Mutating a minibinder against a DUF6673 protein

The target is a DUF6673 domain-containing protein from Eubacteriales.

Target sequence: MSLFKFGNLEAEIDFTDVLFLENLEDAKQAMKEEAARVPKTGKTADIIRAQCQCYFNFFDRVIGEGAHEEMFQGKISLNACLDAADELLKFENDEATKLNGRYSEYTIQQHGNRQQRRNYNKQHGKKQNKGNVTYYRNGNR

Starting binder sequence: DRISEILSLIDLLESIREDFEEEYDDDDDEDIKELRQLFAVFFDYARRFKEYIEENDEIDEDSDDFLLFLHWFRHWLEIIIFRVRRIKKKN

Predicted complex (target, then binder):
């Protein structure tokens, strides 16, 4: 369990928690659907506000009701939303790296040249999401 | 590949922005001011994307994070292209 911080928000997140992972997947799907409905016409400020609302809803779904208020403190800023999303992505990758590091040390010692096999599976025609859930959806090659 | 295509589109949009700034040196027109804001939004996305690819040896183009980036990238690109065309038709 690790502590995610942004703005005034501090939230404990366990990326091995099944309920959290299922909720994260649902939140990502909801954001995809909401993002598809953001208008392409109108004032730039209104478009930015609509995009920011997608991020506000996402963080509230992932972390909990009221999370975006703690994170952004009433500010509607696309840059702040993008910074928060980058920070969550970095946090997720750091946690995945810790877990993969433990497995990779065992696997490298037992299986040898994992880098060659990963590169083979990663090439562009095979859609190379090898670190996470998307890898399984594209099949194992 | 998709990353190369994105980088090529960024370069194309930079060229369009440079041509736009050369031709429309009028800061008082609200449509011109609005388009400058749109360029600023788009090139902030471009900057973030370039930093992301520089910081990572491997990029998962099927990840949810990449696909969300691609969605917003195309979204703002379409807005900009439409508005550039509309302004050029008026002039």
């Amino acid at each position: 369990m690790s502590l995610f911080k942004f703005g005034n928000l501090e939230a404990e997140i366990d990326f091995t928690d099944v309920l959290f992972l299922e909720n994260l997947e649902d939140a990502k799907q909801a954001m995809k659907e909401e993002a598809a409905r953001v208008p392409k016409t109108g004032k730039t400020a209104d478009i930015i506000r609509a995009q920011c609302q997608c991020y506000f809803n996402f963080f509230d779904r992932v972390i909990g009701e009221g999370a975006h208020e703690e994170m952004f403190q009433g500010k509607i800023s696309l840059n702040a939303c993008l910074d928060a999303a980058d920070e969550l992505l970095k946090f997720e990758n750091d946690e995945a790296t810790k877990l993969n590091g433990r497995y990779s040390e065992y696997t490298i010692q037992q299986h040898g040249n994992r880098q060659q096999r990963r590169n083979y599976n990663k090439q562009h025609g095979k859609k190379q999401n090898k670190g996470n859930v998307t890898y399984y959806r594209n099949g194992n090659r | 590949d998709r990353i190369s295509e994105i980088l090529s589109l960024i370069d194309l949009l930079e060229s369009i922005r440079e041509d736009f700034e050369e031709e429309y040196d009028d800061d008082d027109d609200e449509d011109i001011k609005e388009l400058r804001q749109l360029f600023a939004v788009f090139f902030d996305y471009a900057r973030r994307f370039k930093e992301y690819i520089e910081e990572n040896d491997e990029i998962d183009e099927d990840s949810d994070d990449f696909l969300l980036f691609l969605h917003w990238f195309r979204h703002w690109l379409e807005i900009i292209i439409f508005r550039v065309r509309r302004i050029k038709k008026k002039n």

All structures here are computed, and every binding outcome is a prediction drawn from a modeled interface rather than a measurement.

Problem. How does the starting binder respond to D44A, Y45N and E61W?

Solution. The mutations are expected to reduce affinity sharply, and no reliable complex emerges. In binder helix 2, Tyr45 hydrogen-bonds to target Gln51 and rests against Leu82, a span the shorter asparagine probably cannot cover. Asp44 only grazes the target and loop residue Glu61 has no lasting contact, so Tyr45 is the likeliest cause.

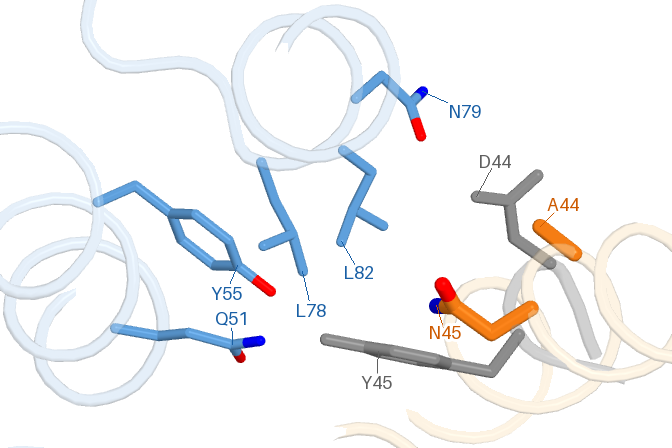
Y45N and D44A near target Gln51, Asn79 and Leu82, with old side chains gray, new ones orange and target residues blue. Only one of the repeated predictions is pictured each time, with dashes for its possible hydrogen bonds; the text follows the consensus of the predictions, so the two can differ.

Problem. The starting binder remains the current lead. What do E34R, E58I and I79V do to it?

Solution. Predicted binding diminishes greatly, leaving the pose uncertain. Glu34 in helix 2 hydrogen-bonds to the side chain and backbone of target Thr44, and arginine cannot replace it as an acceptor. Valine also shortens Ile79, which lies against target Lys40 and Ile47 from helix 3. Glu58 is a loop residue without a steady partner.

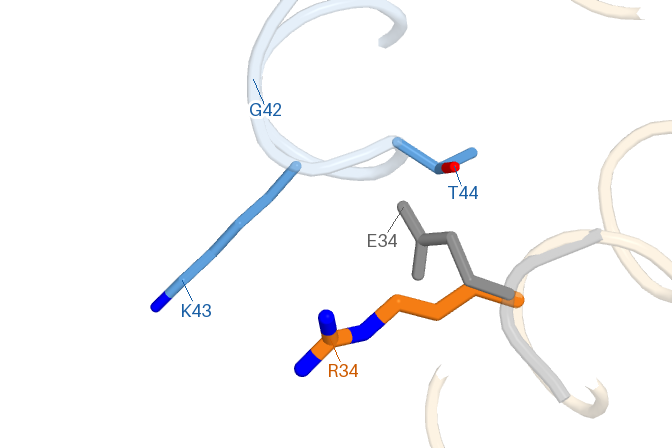
E34R beside target Gly42, Lys43 and Thr44.

Problem. What follows from D1N, E58L and E78M?

Solution. A large loss of affinity is expected, with no dependable placement of the binder. Of these residues, only Glu78 in helix 3 holds the target, through a salt bridge to Lys40. Uncharged methionine cannot form that pair, which may explain the loss.

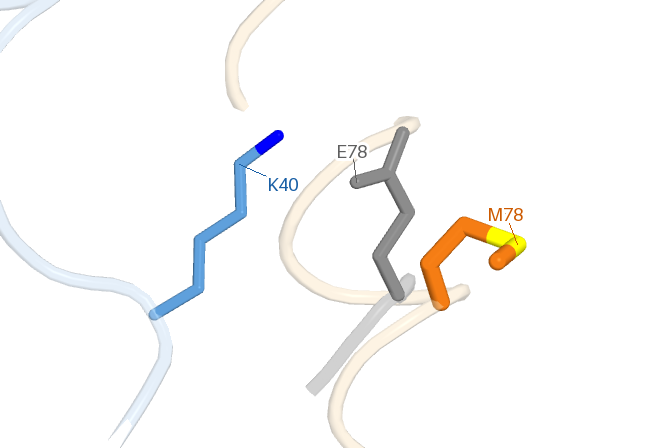
E78M beside target Lys40.

Problem. How does a design with D60N, D64Y and D65Y fare?

Solution. It is predicted to diminish binding severely. In helix 3, Asp64 and Asp65 sit near like charges, target Glu25 and Glu92. The tyrosines remove those pairings and add contacts: Tyr64 reaches target Phe58, Leu88 and Leu89, and Tyr65 hydrogen-bonds to target Asp86. However, the binder shifts, losing the hydrogen bonds from its Tyr45 to Gln51 and its Arg48 to the Asn79 backbone. The bulky rings may displace helix 2. Position 60 stays out of contact.

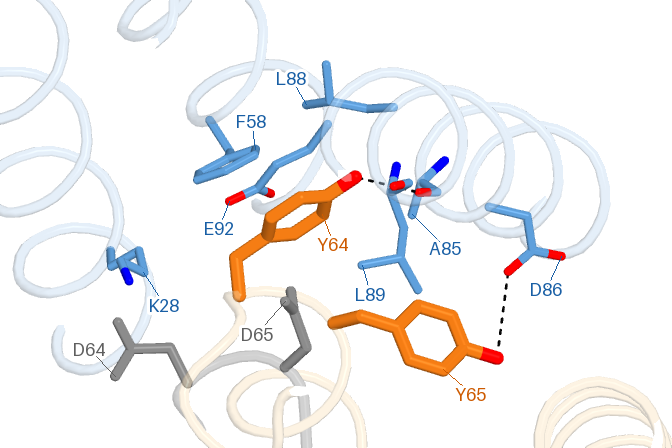
D64Y and D65Y among target Lys28, Phe58, Asp86, Leu88 and Leu89.

Problem. What is the effect of R2H, R48E and S63R?

Solution. Expected affinity falls steeply, and the complex cannot be modeled with confidence. Arg48 in helix 2 forms salt bridges with target Asp83 and Asp86, so glutamate probably turns attraction into repulsion. Binder Arg2 and Ser63 have no stable contacts to lose.

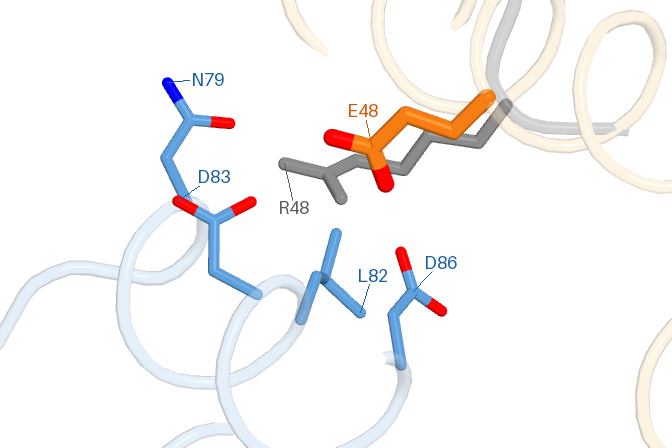
R48E facing target Asn79, Leu82, Asp83 and Asp86.

Problem. What happens with R2E, H75V and I79W?

Solution. This set is predicted to diminish binding greatly and yields no trustworthy pose. His75 in helix 3 lies against target Val38 and Lys40 and hydrogen-bonds to the Pro39 backbone. Valine lacks its reach and polarity, while tryptophan may crowd the space Ile79 fills beside target Ile47. Position 2 is outside the interface.

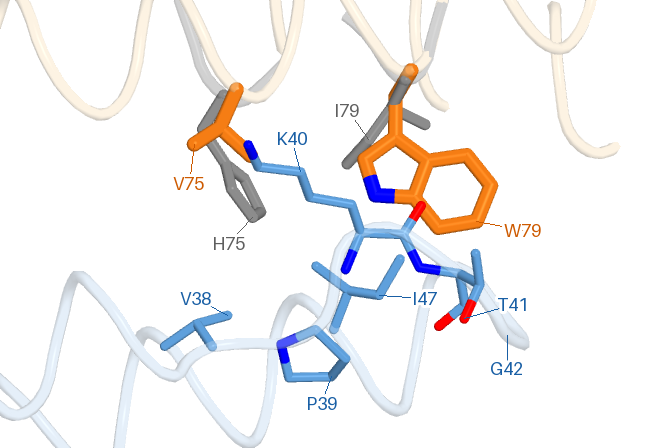
I79W and H75V near target Val38, Pro39, Lys40 and Ile47.

Problem. How do E34R, R48I and L68I compare with the current lead?

Solution. They are expected to reduce affinity heavily, with the binder's position unresolved. Isoleucine cannot keep the salt bridges of Arg48 to target Asp83 and Asp86, and the acceptor for target Thr44 disappears too. Those changes obscure any effect of reshaping Leu68, which touches target Met31 from helix 3.

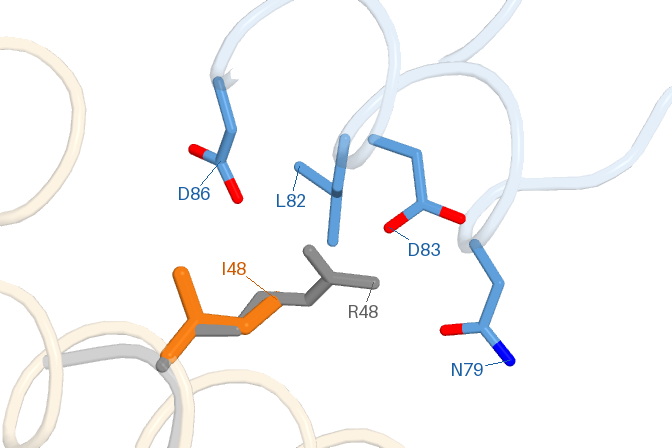
R48I near target Leu82, Asp83 and Asp86.

Problem. What comes of D44S, Y45E and D64N?

Solution. Binding is predicted to be far weaker, and no convincing complex forms. Glutamate replaces the Tyr45 ring with a charge beside nonpolar target Leu82, a plausible penalty. Asp44 is only a marginal contact. Asn64 removes an acid near target Glu25, but its own effect cannot be separated here.

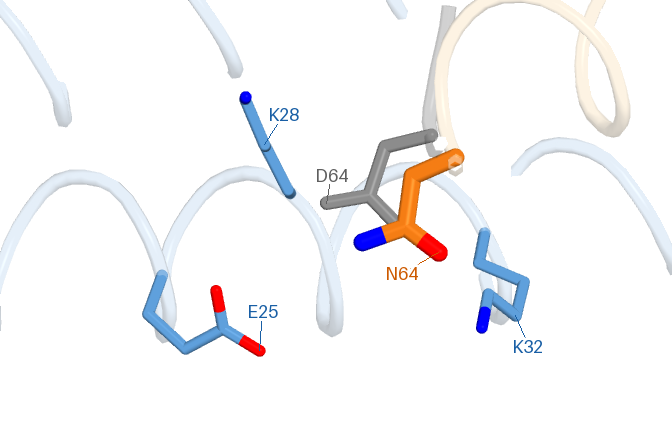
D64N near target Glu25, Lys28 and Lys32.

Problem. How does the current lead respond to D57E, D62N and E78Q?

Solution. Its expected affinity drops a long way, and the pose becomes unreliable. The two loop aspartates have no regular target partners. Glutamine keeps the shape of Glu78 without its charge, suggesting that the salt bridge to target Lys40 matters.

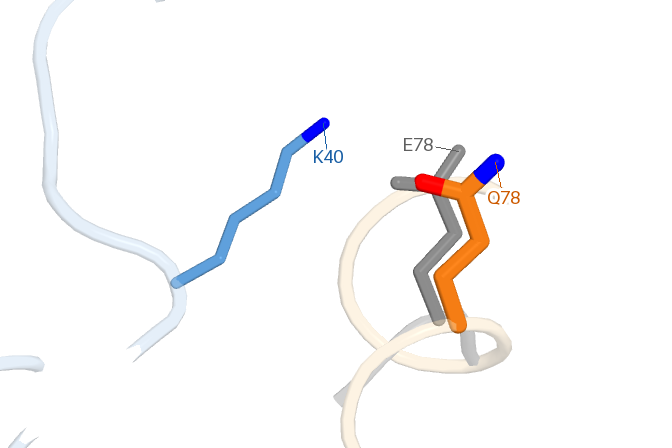
E78Q beside target Lys40.

Problem. What do Q37V, Y45K and E58Q bring?

Solution. They bring a major predicted loss of binding, without a settled pose. Gln37 in helix 2 only brushes target Thr44, and Glu58 has no lasting contact. Flexible, charged lysine is probably a poor substitute for the Tyr45 ring against target Leu82.

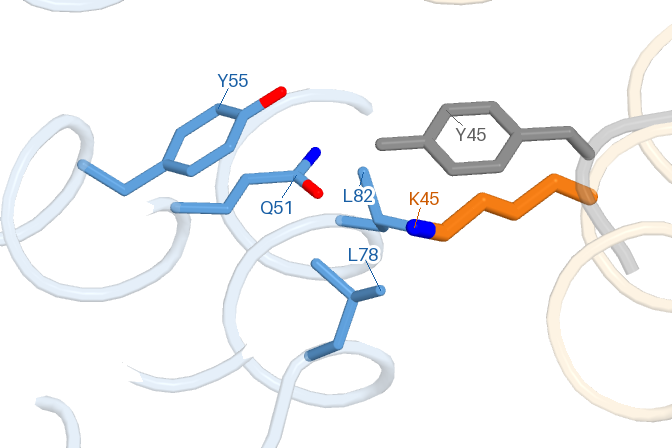
Y45K near target Gln51, Tyr55, Leu78 and Leu82.

Problem. What results from E55S, D64N and L68I?

Solution. The combination is expected to enhance affinity and becomes the current lead. Where Asp64 faced the like charge of target Glu25, neutral Asn64 hydrogen-bonds to both Glu25 and Lys32. Ile68 keeps the contact with target Met31 and adds Lys32, while position 55 stays clear of the target. The binder shifts, pairing its Asp65 with target Lys28, though its Glu34 and Arg48 lose hydrogen bonds to the target backbone.

Relief of charge repulsion is a reasonable explanation, but no mutation is isolated. D64N and L68I each appeared in a poorer design, where their companion mutations probably dominated.

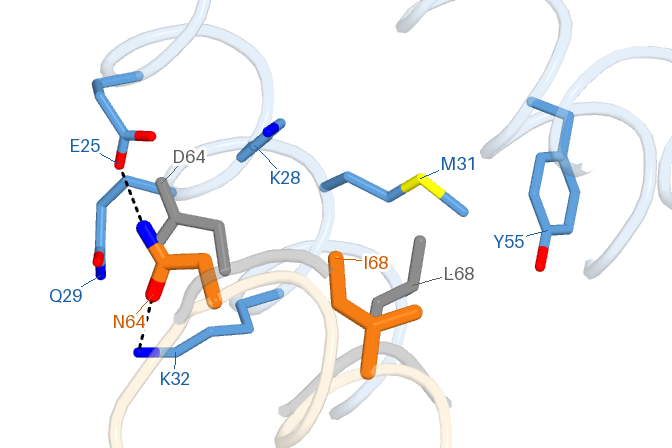
D64N and L68I near target Glu25, Lys28, Met31 and Lys32, with the old binder laid onto the new pose.

Problem. Building on this lead, what do L38E, V41K and E78R do?

Solution. Predicted binding diminishes drastically, and the binder finds no clear position. Arg78 would confront target Lys40 with a like charge in place of a salt bridge. Leu38 and Val41 in helix 2 lightly touch target Thr44 and Leu78, respectively, and charges may be unwelcome there too.

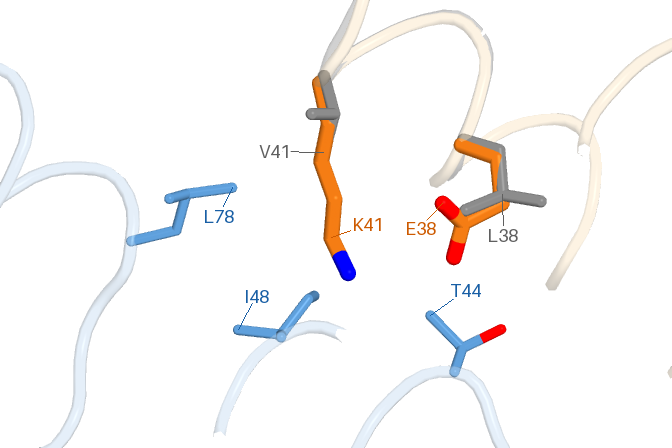
V41K and L38E near target Thr44, Ile48 and Leu78.

Problem. How do E34D, I59Q and H75V affect the current lead?

Solution. They are expected to reduce affinity markedly, leaving the arrangement in doubt. Aspartate keeps the charge of Glu34 but may fall short of target Thr44. Valine again removes the His75 ring from target Val38 and Lys40. Loop residue Ile59 has no consistent target contact.

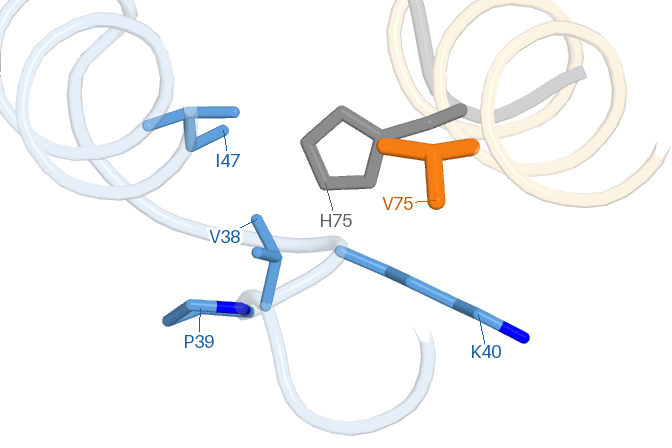
H75V beside target Val38, Pro39, Lys40 and Ile47.

Problem. What is the outcome of Y52F, E78R and I79V?

Solution. Much weaker binding is predicted, with no credible pose. Phenylalanine preserves the ring that Tyr52 in helix 2 sets against target Leu89. The likelier trouble is at target Lys40, which would lose its acidic partner and some cover from Ile79.

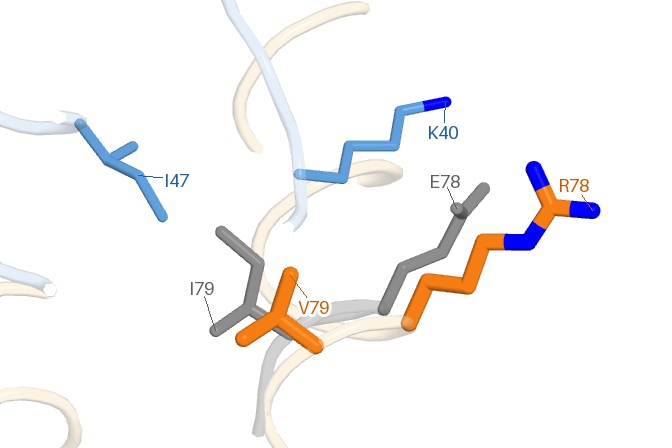
I79V and E78R near target Lys40 and Ile47.

Problem. What changes with S4D, D57P and E78D?

Solution. Expected affinity is essentially unchanged, so the current lead stays. Asp78 retains the salt bridge to target Lys40, supporting the idea that charge matters more than length here. Position 4 makes no steady contact, and position 57 only skims the target's C-terminal region before and after. As the pose shifts, binder Glu34 regains its bond to the Thr44 backbone, while binder Trp72 loses its bond to Tyr55.

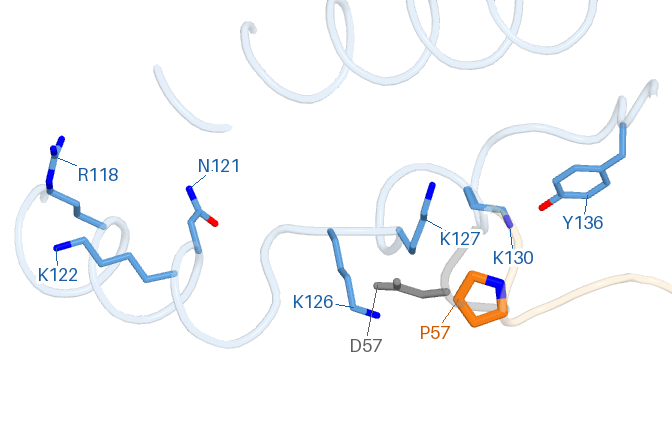
D57P near target Arg118, Lys122 and Lys130.

Problem. How does a design with L38M, Y45F and D60E perform?

Solution. It is predicted to diminish binding substantially and gives no secure pose. Phenylalanine keeps the Tyr45 ring but lacks the hydroxyl that bonds to target Gln51. Leu38 is a faint contact and Asp60 has none that lasts, so the contacts only partly explain so large a loss.

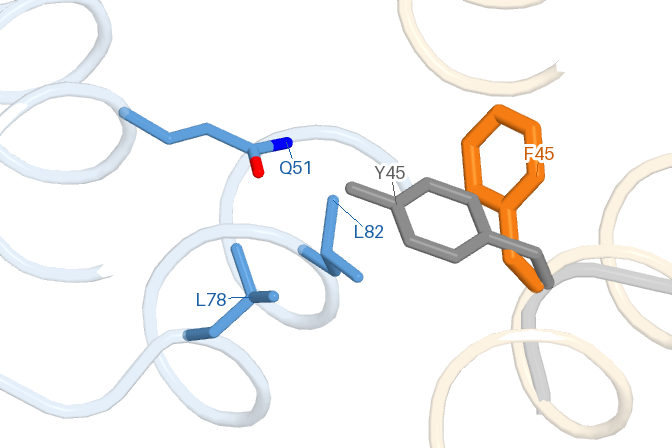
Y45F near target Gln51, Leu78 and Leu82.

Problem. What do D57Y, E58Q and H75I produce?

Solution. A steep fall in affinity is expected, with the complex poorly defined. The loop positions 57 and 58 offer little contact. Like valine, branched isoleucine may fail to reproduce the fit of the flat His75 ring against target Val38 and Lys40.

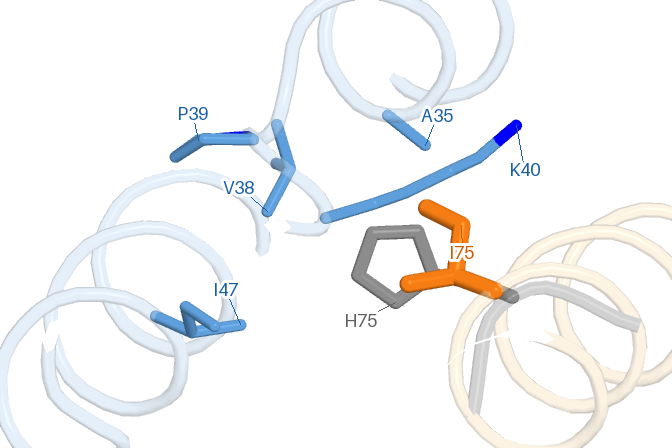
H75I near target Val38, Pro39 and Lys40.

Problem. What happens with Q37I, Y52W and D65N?

Solution. These mutations are predicted to boost binding and give a new lead. Asn65 trades the salt bridge with target Lys28 for a hydrogen bond and removes the like charge near target Glu92. Trp52 keeps the contact with target Leu89 using a larger ring, and Ile37 just reaches target Thr44. Binder Trp72 gains contact with Met31, while binder His75 loses its bond to the Pro39 backbone. Less repulsion and fuller packing may both contribute.

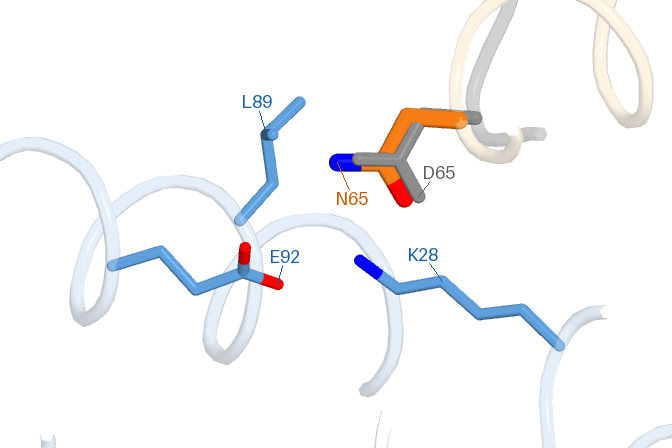
D65N near target Lys28, Leu89 and Glu92.

This lead is the best design overall. It carries Q37I, Y52W, E55S, D64N, D65N and L68I, has a confidently modeled interface, and is expected to bind more strongly than the starting binder.

Final binder sequence: DRISEILSLIDLLESIREDFEEEYDDDDDEDIKELRILFAVFFDYARRFKEWIESNDEIDEDSNNFLIFLHWFRHWLEIIIFRVRRIKKKN

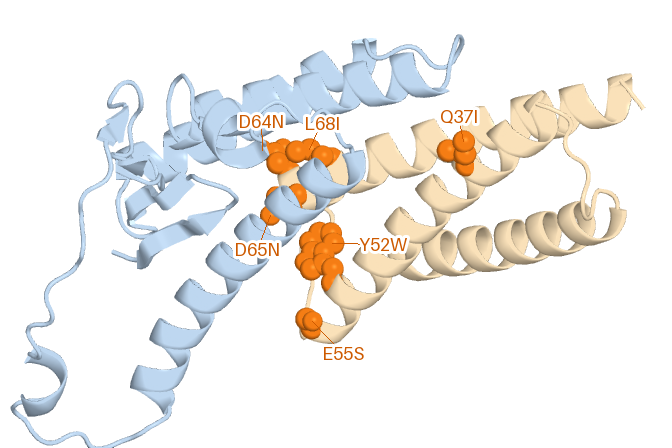
The final complex, with the target pale blue, the binder pale orange and side chains that differ from the start as orange spheres.

The predictions favor an interface carried by binder helices 2 and 3, although every design changes several residues, so preferences at single positions are inferences. In helix 2, they favor Glu34 for target Thr44, Arg48 for Asp83 and Asp86, and an aromatic ring at 52 for Leu89. They also favor Tyr45 against target Leu82, although its bond to Gln51 is absent from the final model.

In helix 3, they favor small neutral amides at 64 and 65, where the target mixes acids and lysines, and a nonpolar residue at 68 for target Met31. His75, an acid at 78 and Ile79 surround target Lys40. Binder Trp72 and Trp76, never mutated, cover the target surface around Val38, Ile47 and Gln51. The changes to avoid are removing or reversing the charge at 48 or 78, placing bulky rings at 64 and 65 together, and replacing Glu34, Tyr45, His75 or Ile79.